User: A tyrosine, flanked by a methionine and several acidic residues, marks this site on a putative TetR family transcriptional regulator from Mycobacteriales.

The target: MASPSTPGSPTRASSPQRRTPATEVRANLIRAGRRILETDGVNGLTVRAVAKAAGVAPMGVYNHFDGKEGLLDALVSDAFVELGRVVATTEADATERLAHSGRAYRQFALDYPMLYALMFSADCDPSTEAAASAFDALADVIRYGQVAGVIRAGDPLELAMQVWSCVHGAVSLELADAGPPFIDPAQNYGAVIALIARGLRP

The starting 84-residue minibinder: MSEESERTYQRLRRAGARAESILRRKIEENPDDEEAISLLRKLERAFPRVMDRIERRRARGDDDDIADDLEEAQEQLEIFFEDI

The two are predicted to dock like this:
């Protein structure tokens, strides 16, 4: 009875996806959850909405994520891993590597403002490893600058936390539209990056 | 929390306990009932989290978010009862 849906085939009201590989279903749920989060916010992200968008029964969200809260945890964990990837910049010039890392951080937050807000919400519990991956990527950029002689000696994890605090503050103010209307947010962010670079000098 | 929200919260607490009780009896009657075992495990992982969040927000007086949490808890129980 279960002909697969294809162009031109009759619609089937069938049991969800007993033959869909578990990895594919999980990825579809993540993709749907991210899309719904950015279009409708956290409150629009319901188990039924995500399951419908991913083409699975609602219990499928419990099979893969322990419901909405588990899905949100997974979205945030994946977001930290992605953030780590984009901020792990590779320019040979250490000053430019740090500056590009800061610009990639801002671009991530502007591209995914609802996900960014969720990443720093007290209501999510991302994996420790995922959260650490973004932090470690920044620390590696700092360490590269220390070896190159453009960033002062010291614990790169402590310096990374200071850098992260600054860019988080700047981005959070920008996303909240909290600055004066005569300040260009992009220009201000460049100045914040320059301030950070000066503060990190030997 | 409003009086209506408090009644809903208590109703959901009791419904959650009822769902657990049904599943535990199914397992007691047939210890190899893998569907009931799996459902109970999923329920125990998901439902307390939303109920604990309601309690935390209630303690903080964060009433705006409690209505959404109650809807989430209601949806969870509806989904589980469909499969029980």
């Amino acid at each position: 009875m279960a002909s697969p849906s294809t162009p031109g085939s009759p619609t089937r009201a069938s049991s969800p996806q007993r033959r869909t590989p578990a990895t594919e279903v999980r990825a579809n749920l993540i993709r749907a959850g991210r899309r719904i989060l950015e279009t409708d916010g956290v409150n629009g992200l319901t188990v039924r909405a995500v399951a419908k968008a991913a083409g699975v029964a609602p219990m499928g969200v419990y099979n893969h994520f322990d419901g909405k809260e588990g899905l949100l945890d997974a979205l945030v964990s994946d977001a930290f891993v992605e953030l780590g990837r984009v901020v792990a910049t590779t320019e040979a010039d250490a000053t430019e590597r740090l500056a590009h890392s800061g610009r990639a951080y801002r671009q991530f937050a502007l591209d995914y403002p609802m996900l960014y807000a969720l990443m720093f919400s007290a209501d999510c519990d991302p994996s420790t490893e995922a959260a650490a991956s973004a932090f470690d990527a920044l620390a590696d950029v700092i360490r590269y600058g220390q070896v190159a002689g453009v960033i002062r000696a010291g614990d790169p994890l402590e310096l990374a936390m200071q850098v992260w605090s600054c860019v988080h503050g700047a981005v959070s103010l920008e996303l909240a539209d909290a600055g004066p209307p005569f300040i260009d947010p992009a220009q201000n962010y460049g100045a914040v990056i320059a301030l950070i670079a000066r503060g990190l000098r030997p | 929390m409003s009086e209506e929200s408090e009644r809903t919260y208590q109703r959901l607490r009791r419904a959650g306990a009822r769902a657990e009780s049904i599943l535990r009896r199914k397992i007691e009657e047939n210890p190899d009932d893998e569907e009931a075992i799996s459902l109970l495990r999923k329920l125990e992982r998901a439902f307390p989290r939303v109920m604990d969040r309601i309690e935390r927000r209630r303690a903080r007086g964060d009433d705006d978010d409690i209505a959404d949490d109650l809807e989430e808890a209601q949806e969870q129980l509806e989904i589980f009862f469909e499969d029980i």

How do they meet?

Reply: The binder's second and third helices close around target Tyr62 and Met59, while arginines on the second face target Asp66, Glu69, Asp73 and Asp123. Every structure and effect here comes from a computed prediction of the interface, not a measurement. Each mutant of the binder is built on and compared with the baseline, the best design so far.

User: Binder Lys42 lies against target Tyr62 and Asn63, hydrogen bonding to the latter. Is K42Q expected to increase affinity?

Reply: No; a large decrease is expected. No reliable binding arrangement emerges, perhaps because the shorter, neutral glutamine cannot reproduce lysine's contacts.

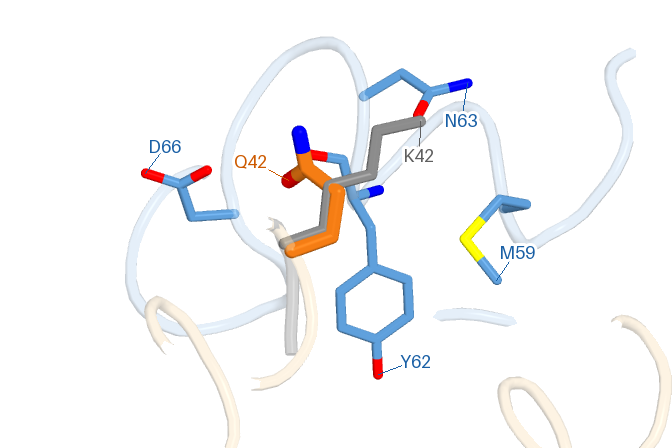
K42Q near target Met59, Tyr62, Asn63 and Asp66, with the old side chain gray, the new orange and target residues blue. Dashes in these pictures mark polar contacts in a single prediction; the text goes by what most predictions agree on, which may be fewer bonds.

User: Binder Glu72 touches target Lys68 close to Glu69, and binder Asp83 rests on target Met59. Is E72S with D83N harmful or helpful?

Reply: Very helpful, the prediction suggests, and this becomes the baseline. Ser72 only grazes the target, Asn83 stays on Met59, and binder Gln76 gains hydrogen bonds to target Tyr62 and Glu69, although salt bridges to target Glu69 and Arg48 are lost. Relieving repulsion from Glu69 is a plausible reason, but neither substitution is tested alone.

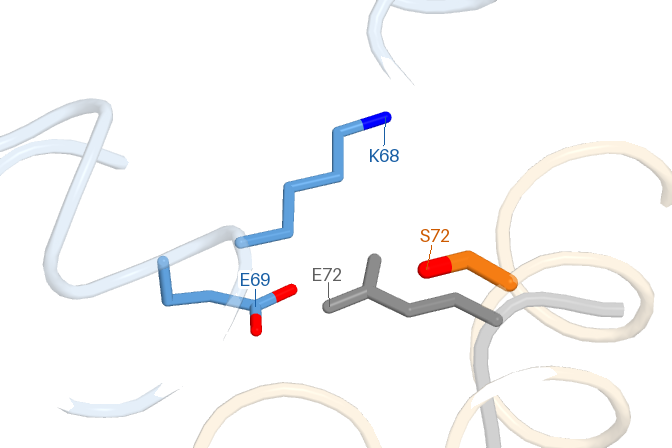
E72S beside target Lys68 and Glu69.

User: In this baseline, binder Arg56 forms a salt bridge with target Asp123. Does R56A improve binding, or is it a liability?

Reply: It's predicted to be a serious liability. Ala56 makes no lasting contact, which probably weakens the hold on that target loop, even though binder Glu75 regains its bridge to target Arg48.

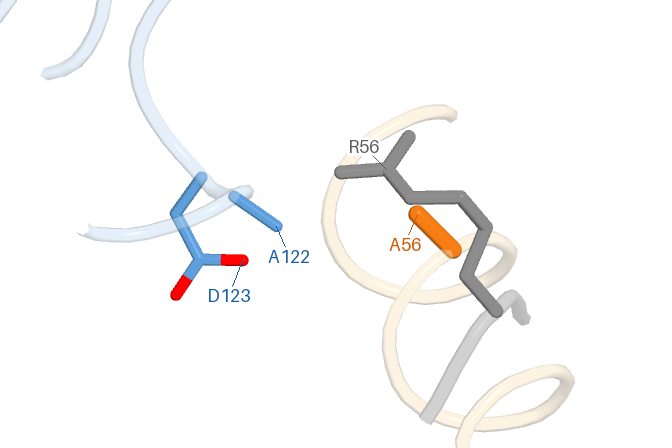
R56A beside target Ala122 and Asp123.

User: On the third helix, binder Ile79 nestles among target Val47, Arg48, Pro58, Met59 and Tyr62, and binder Phe80 covers the last two. Should the I79V, F80Y mutant bind worse than the baseline?

Reply: Yes, far worse by prediction, with no dependable placement on the target. Valine may underfill this largely hydrophobic patch, or tyrosine's hydroxyl may suit it poorly; their effects can't be separated.

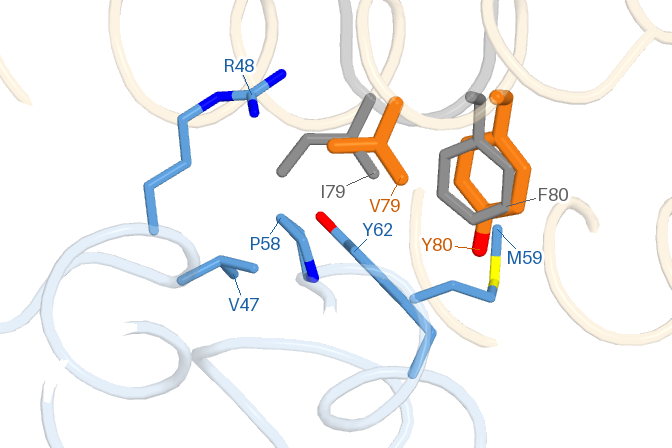
I79V and F80Y among target Val47, Arg48, Pro58, Met59 and Tyr62.

User: R56D reverses the binder charge that pairs with target Asp123. Would you keep this mutant or drop it?

Reply: Drop it; predicted binding suffers badly. The complex becomes uncertain, plausibly because two aspartates repel where opposite charges attracted.

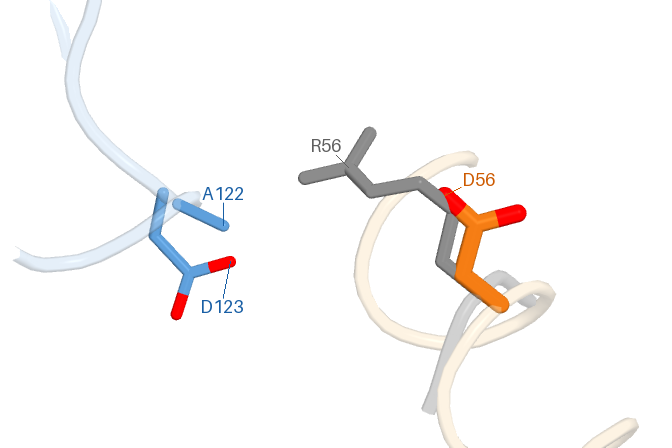
R56D laid onto the baseline's pose, near target Ala122 and Asp123.

User: Back at binder Ile79, whose contacts include target Met59 and Tyr62, is I79L an upgrade?

Reply: No, it's a predicted downgrade. Leu79 retains target Val47, Arg48 and Pro58 but loses Met59 and Tyr62, and binder Arg53 and Arg56 let go of target Asp123. The two side chains are equal in size, so the position of the branch probably matters.

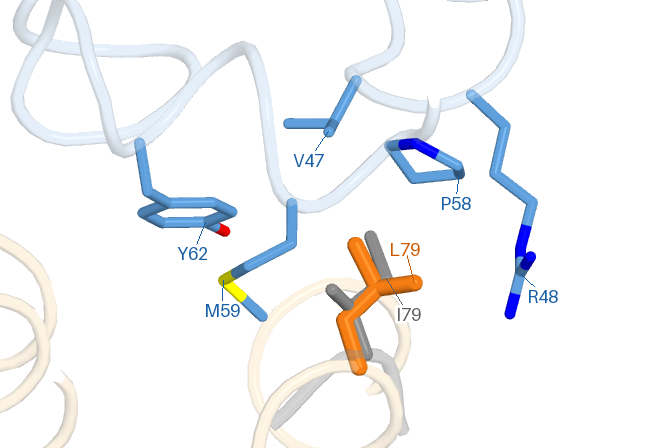
I79L among target Val47, Arg48, Pro58, Met59 and Tyr62.

User: Is I79H, in that same hydrophobic patch, expected to increase affinity?

Reply: No; a steep decrease is expected, and the binder finds no convincing position. A flat, polar ring is likely a poor replacement for isoleucine's branched hydrocarbon.

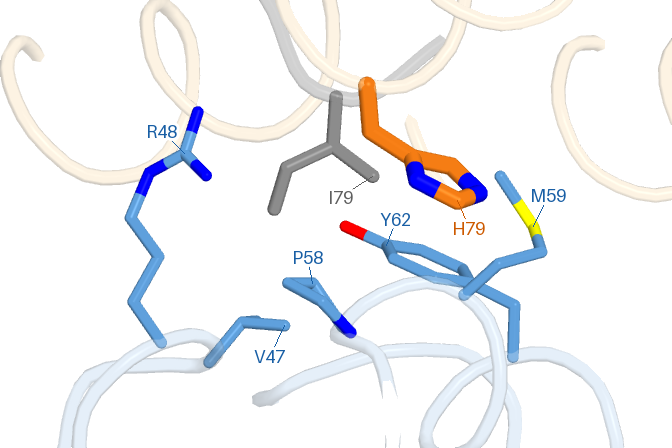
I79H laid onto the baseline's pose, among target Val47, Arg48, Pro58, Met59 and Tyr62.

User: F80P replaces the binder ring lying on target Met59 and Tyr62. Harmful or helpful?

Reply: Very harmful, apparently, as no trustworthy complex is predicted. Proline removes the aromatic surface and may also distort the third helix.

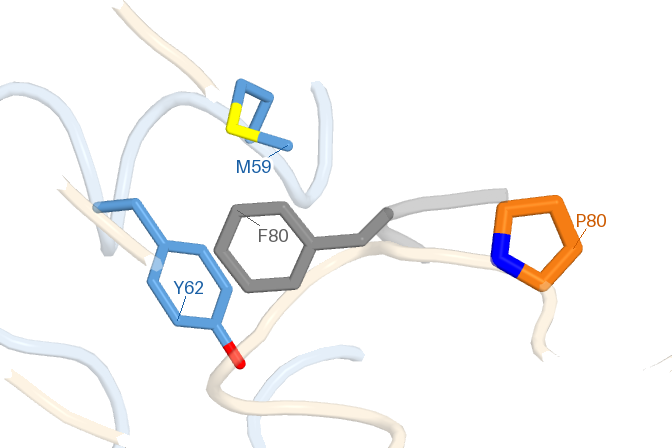
F80P laid onto the baseline's pose, beside target Met59 and Tyr62.

User: Binder Leu39 meets target Met59 from the second helix. Does L39K improve binding, or is it a liability?

Reply: It's a major predicted liability, leaving the binding geometry unresolved. Burying a charge against methionine is probably costly.

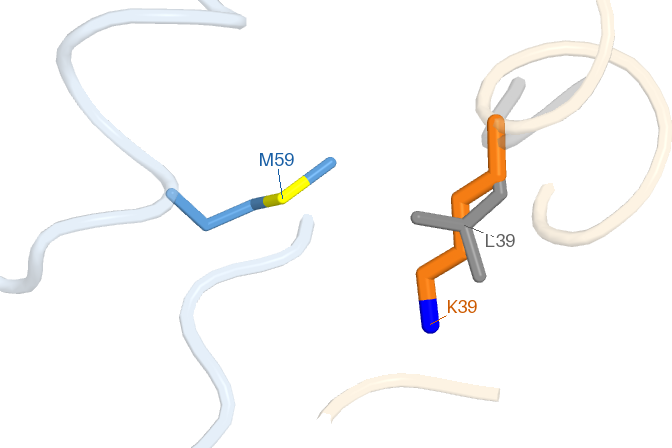
L39K beside target Met59.

User: Binder Lys42 contacts target Tyr62 and Asn63, while binder Ser72 skims target Lys68 and Glu69. Should K42F with S72T bind worse than the baseline?

Reply: Yes, it's expected to bind far worse, and no clear arrangement emerges. Phenylalanine cannot supply lysine's hydrogen bond, and threonine is an awkward helix residue, so either could contribute.

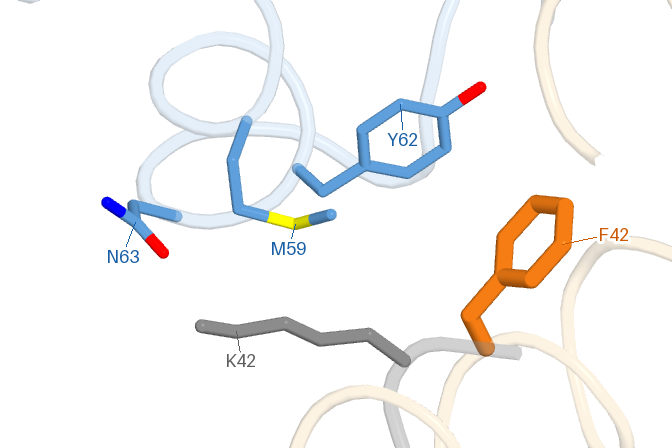
K42F laid onto the baseline's pose, near target Met59, Tyr62 and Asn63.

User: Binder Arg56 pairs with target Asp123, and binder Asp68 hydrogen bonds to target Asn43. Would you keep or drop R56K with D68E?

Reply: Drop it; modelled binding suffers. Glu68 preserves the Asn43 contacts, whereas Lys56 has no stable partner. That suggests positive charge alone cannot replace arginine, though D68E may share the blame.

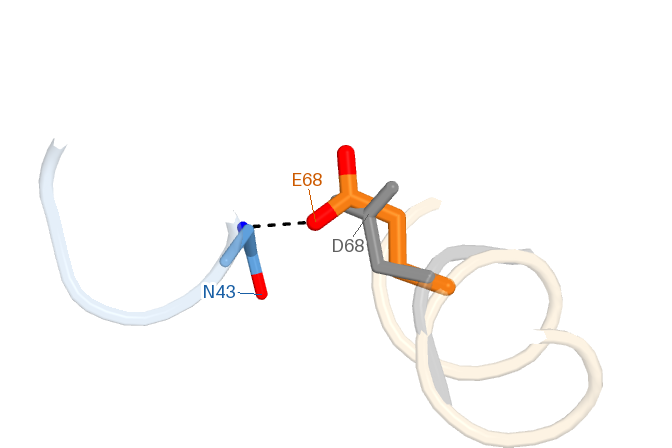
D68E beside target Asn43.

User: Binder Glu75 sits against target Val47 and Arg48 and hydrogen bonds to their backbone. Is E75Q an upgrade?

Reply: No, it's predicted to be a sideways move, so the baseline stays. Gln75 merely brushes target Thr46 and Arg48, and binder Arg56 loses its salt bridge. New contacts from binder Arg49 to target Asp66 and binder Val50 to target Glu69 may compensate.

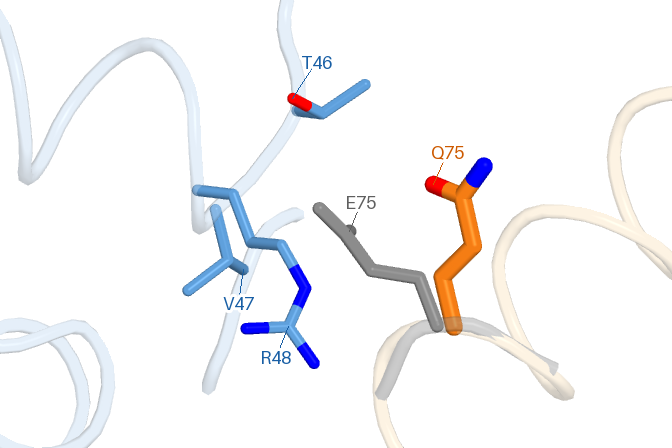
E75Q near target Thr46, Val47 and Arg48.

User: D68G removes the binder side chain bonded to target Asn43. Is it expected to increase affinity?

Reply: Yes, an increase is expected, making this the new baseline. Gly68 hardly reaches Asn43, while binder Val50 gains contact with target Glu69. Shedding bulk or negative charge may let the helices settle better, but the contacts don't clearly explain the gain.

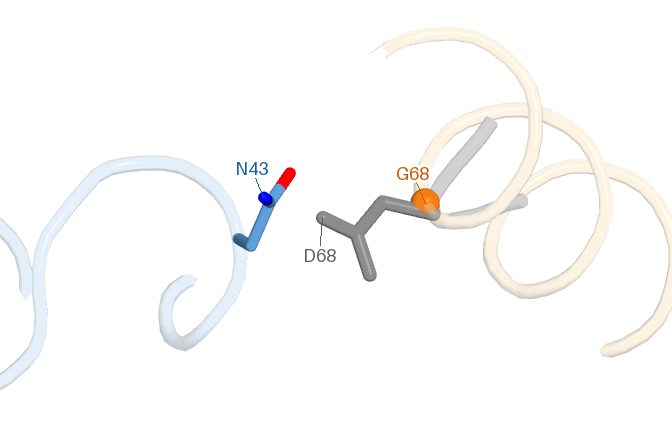
D68G beside target Asn43.

User: Binder Arg49 touches target Glu69 and bridges to Asp73, and binder Phe80 covers target Met59 and Tyr62. Is R49D with F80L harmful or helpful?

Reply: Severely harmful, going by the prediction, which gives no credible complex. Aspartate probably repels the acidic patch, and leucine may cover less than the ring does; neither effect is isolated.

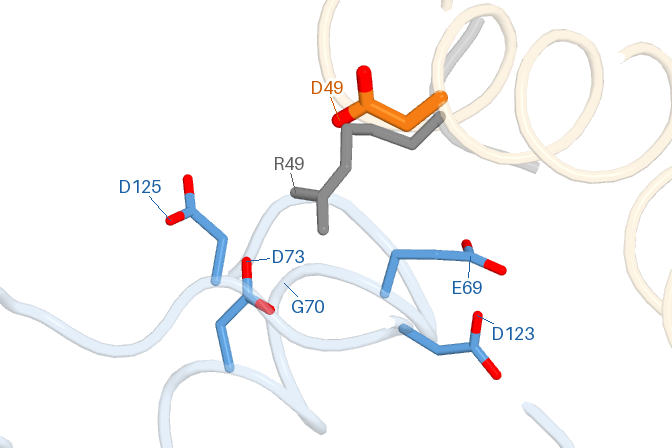
R49D laid onto the baseline's pose, near target Glu69, Gly70, Asp73, Asp123 and Asp125.

User: Binder Arg57 forms a salt bridge with target Asp123. Does R57H improve binding, or is it a liability?

Reply: It improves predicted binding and joins the baseline. His57 rests against Asp123 and hydrogen bonds to it, while binder Arg60 takes up a salt bridge there. Binder Arg49 also bridges to target Asp66, though binder Arg53 loses its bridge to target Glu69. The compact ring may fit the loop better while a neighbor supplies the charge.

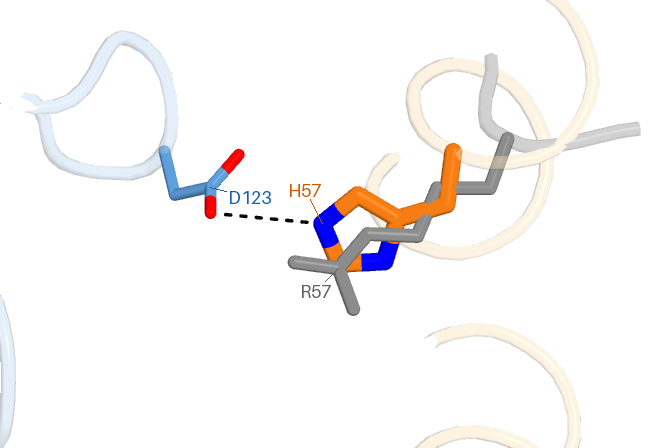
R57H beside target Asp123.

User: K42A trims the binder lysine that meets target Tyr62 and Asn63. Should this mutant bind worse?

Reply: Yes, it's predicted to bind worse than the baseline. Ala42 loses Asn63 and only grazes target Met59 and Tyr62, suggesting that lysine's reach and hydrogen bond matter. The contacts don't explain why glutamine costs more, and the baselines differ.

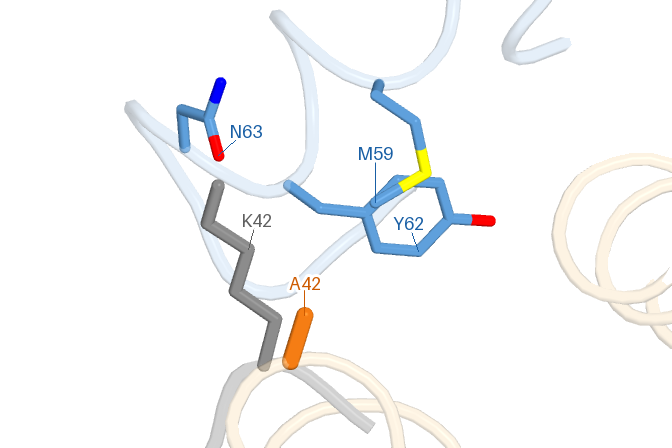
K42A near target Met59, Tyr62 and Asn63.

User: Salt bridges link binder Arg45 to target Asp66 and binder Glu82 to target Arg48. Would you keep or drop R45Y with E82Y?

Reply: Drop it; computed binding suffers greatly. Tyr45 scarcely meets Asp66, Tyr82 finds no consistent partner, and binder Ala46 loses Asp66 too. Losing the charge pairs is the likely cause, though each one's share is unknown.

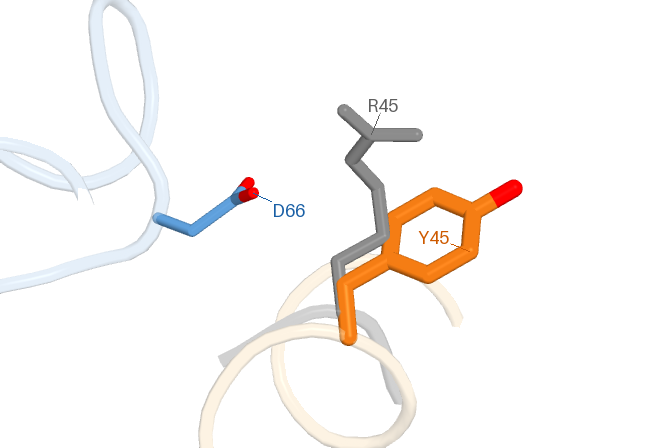
R45Y beside target Asp66.

User: Which design comes out best overall?

Reply: The one carrying D68G, E72S, D83N and R57H, which is predicted to bind far better than the start.

Its sequence: MSEESERTYQRLRRAGARAESILRRKIEENPDDEEAISLLRKLERAFPRVMDRIERHRARGDDDDIAGDLESAQEQLEIFFENI

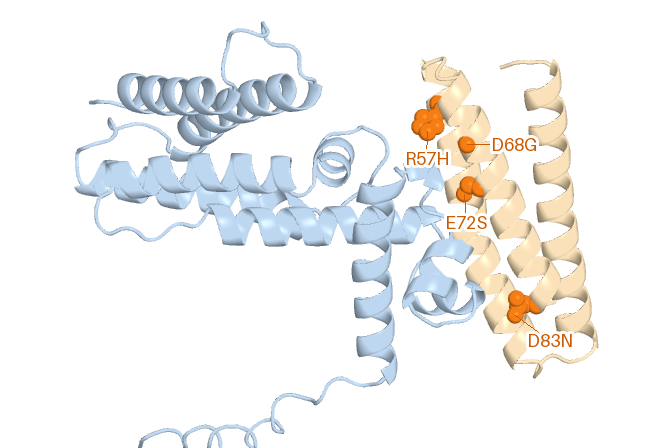
The final complex, with the target pale blue, the binder pale orange and side chains that differ from the start as orange spheres.

User: What does this target want from a binder?

Reply: The predictions favor a closely fitted hydrophobic group, binder Leu39, Ile79 and Phe80, over the patch around target Met59 and Tyr62. Position 79 prefers isoleucine even to leucine. Alongside, they favor the long Lys42 reaching target Asn63, and the best design has binder Gln76 hydrogen bonding to target Tyr62 and Glu69.

Around that core they favor complementary charge: binder Arg45, Arg49 and Arg56 toward the target's aspartates, and binder Glu82 toward target Arg48, though only Arg56 is tested singly. Not every polar contact needs preserving, since binder position 57 does better with histidine, 68 does better with glycine, and 75 tolerates glutamine. A small, neutral residue at 72 is favored in combination with Asn83.

They disfavor charge, polar rings or proline in the hydrophobic group, shortening binder Lys42 or Arg56, and acidic side chains facing the target's own acids.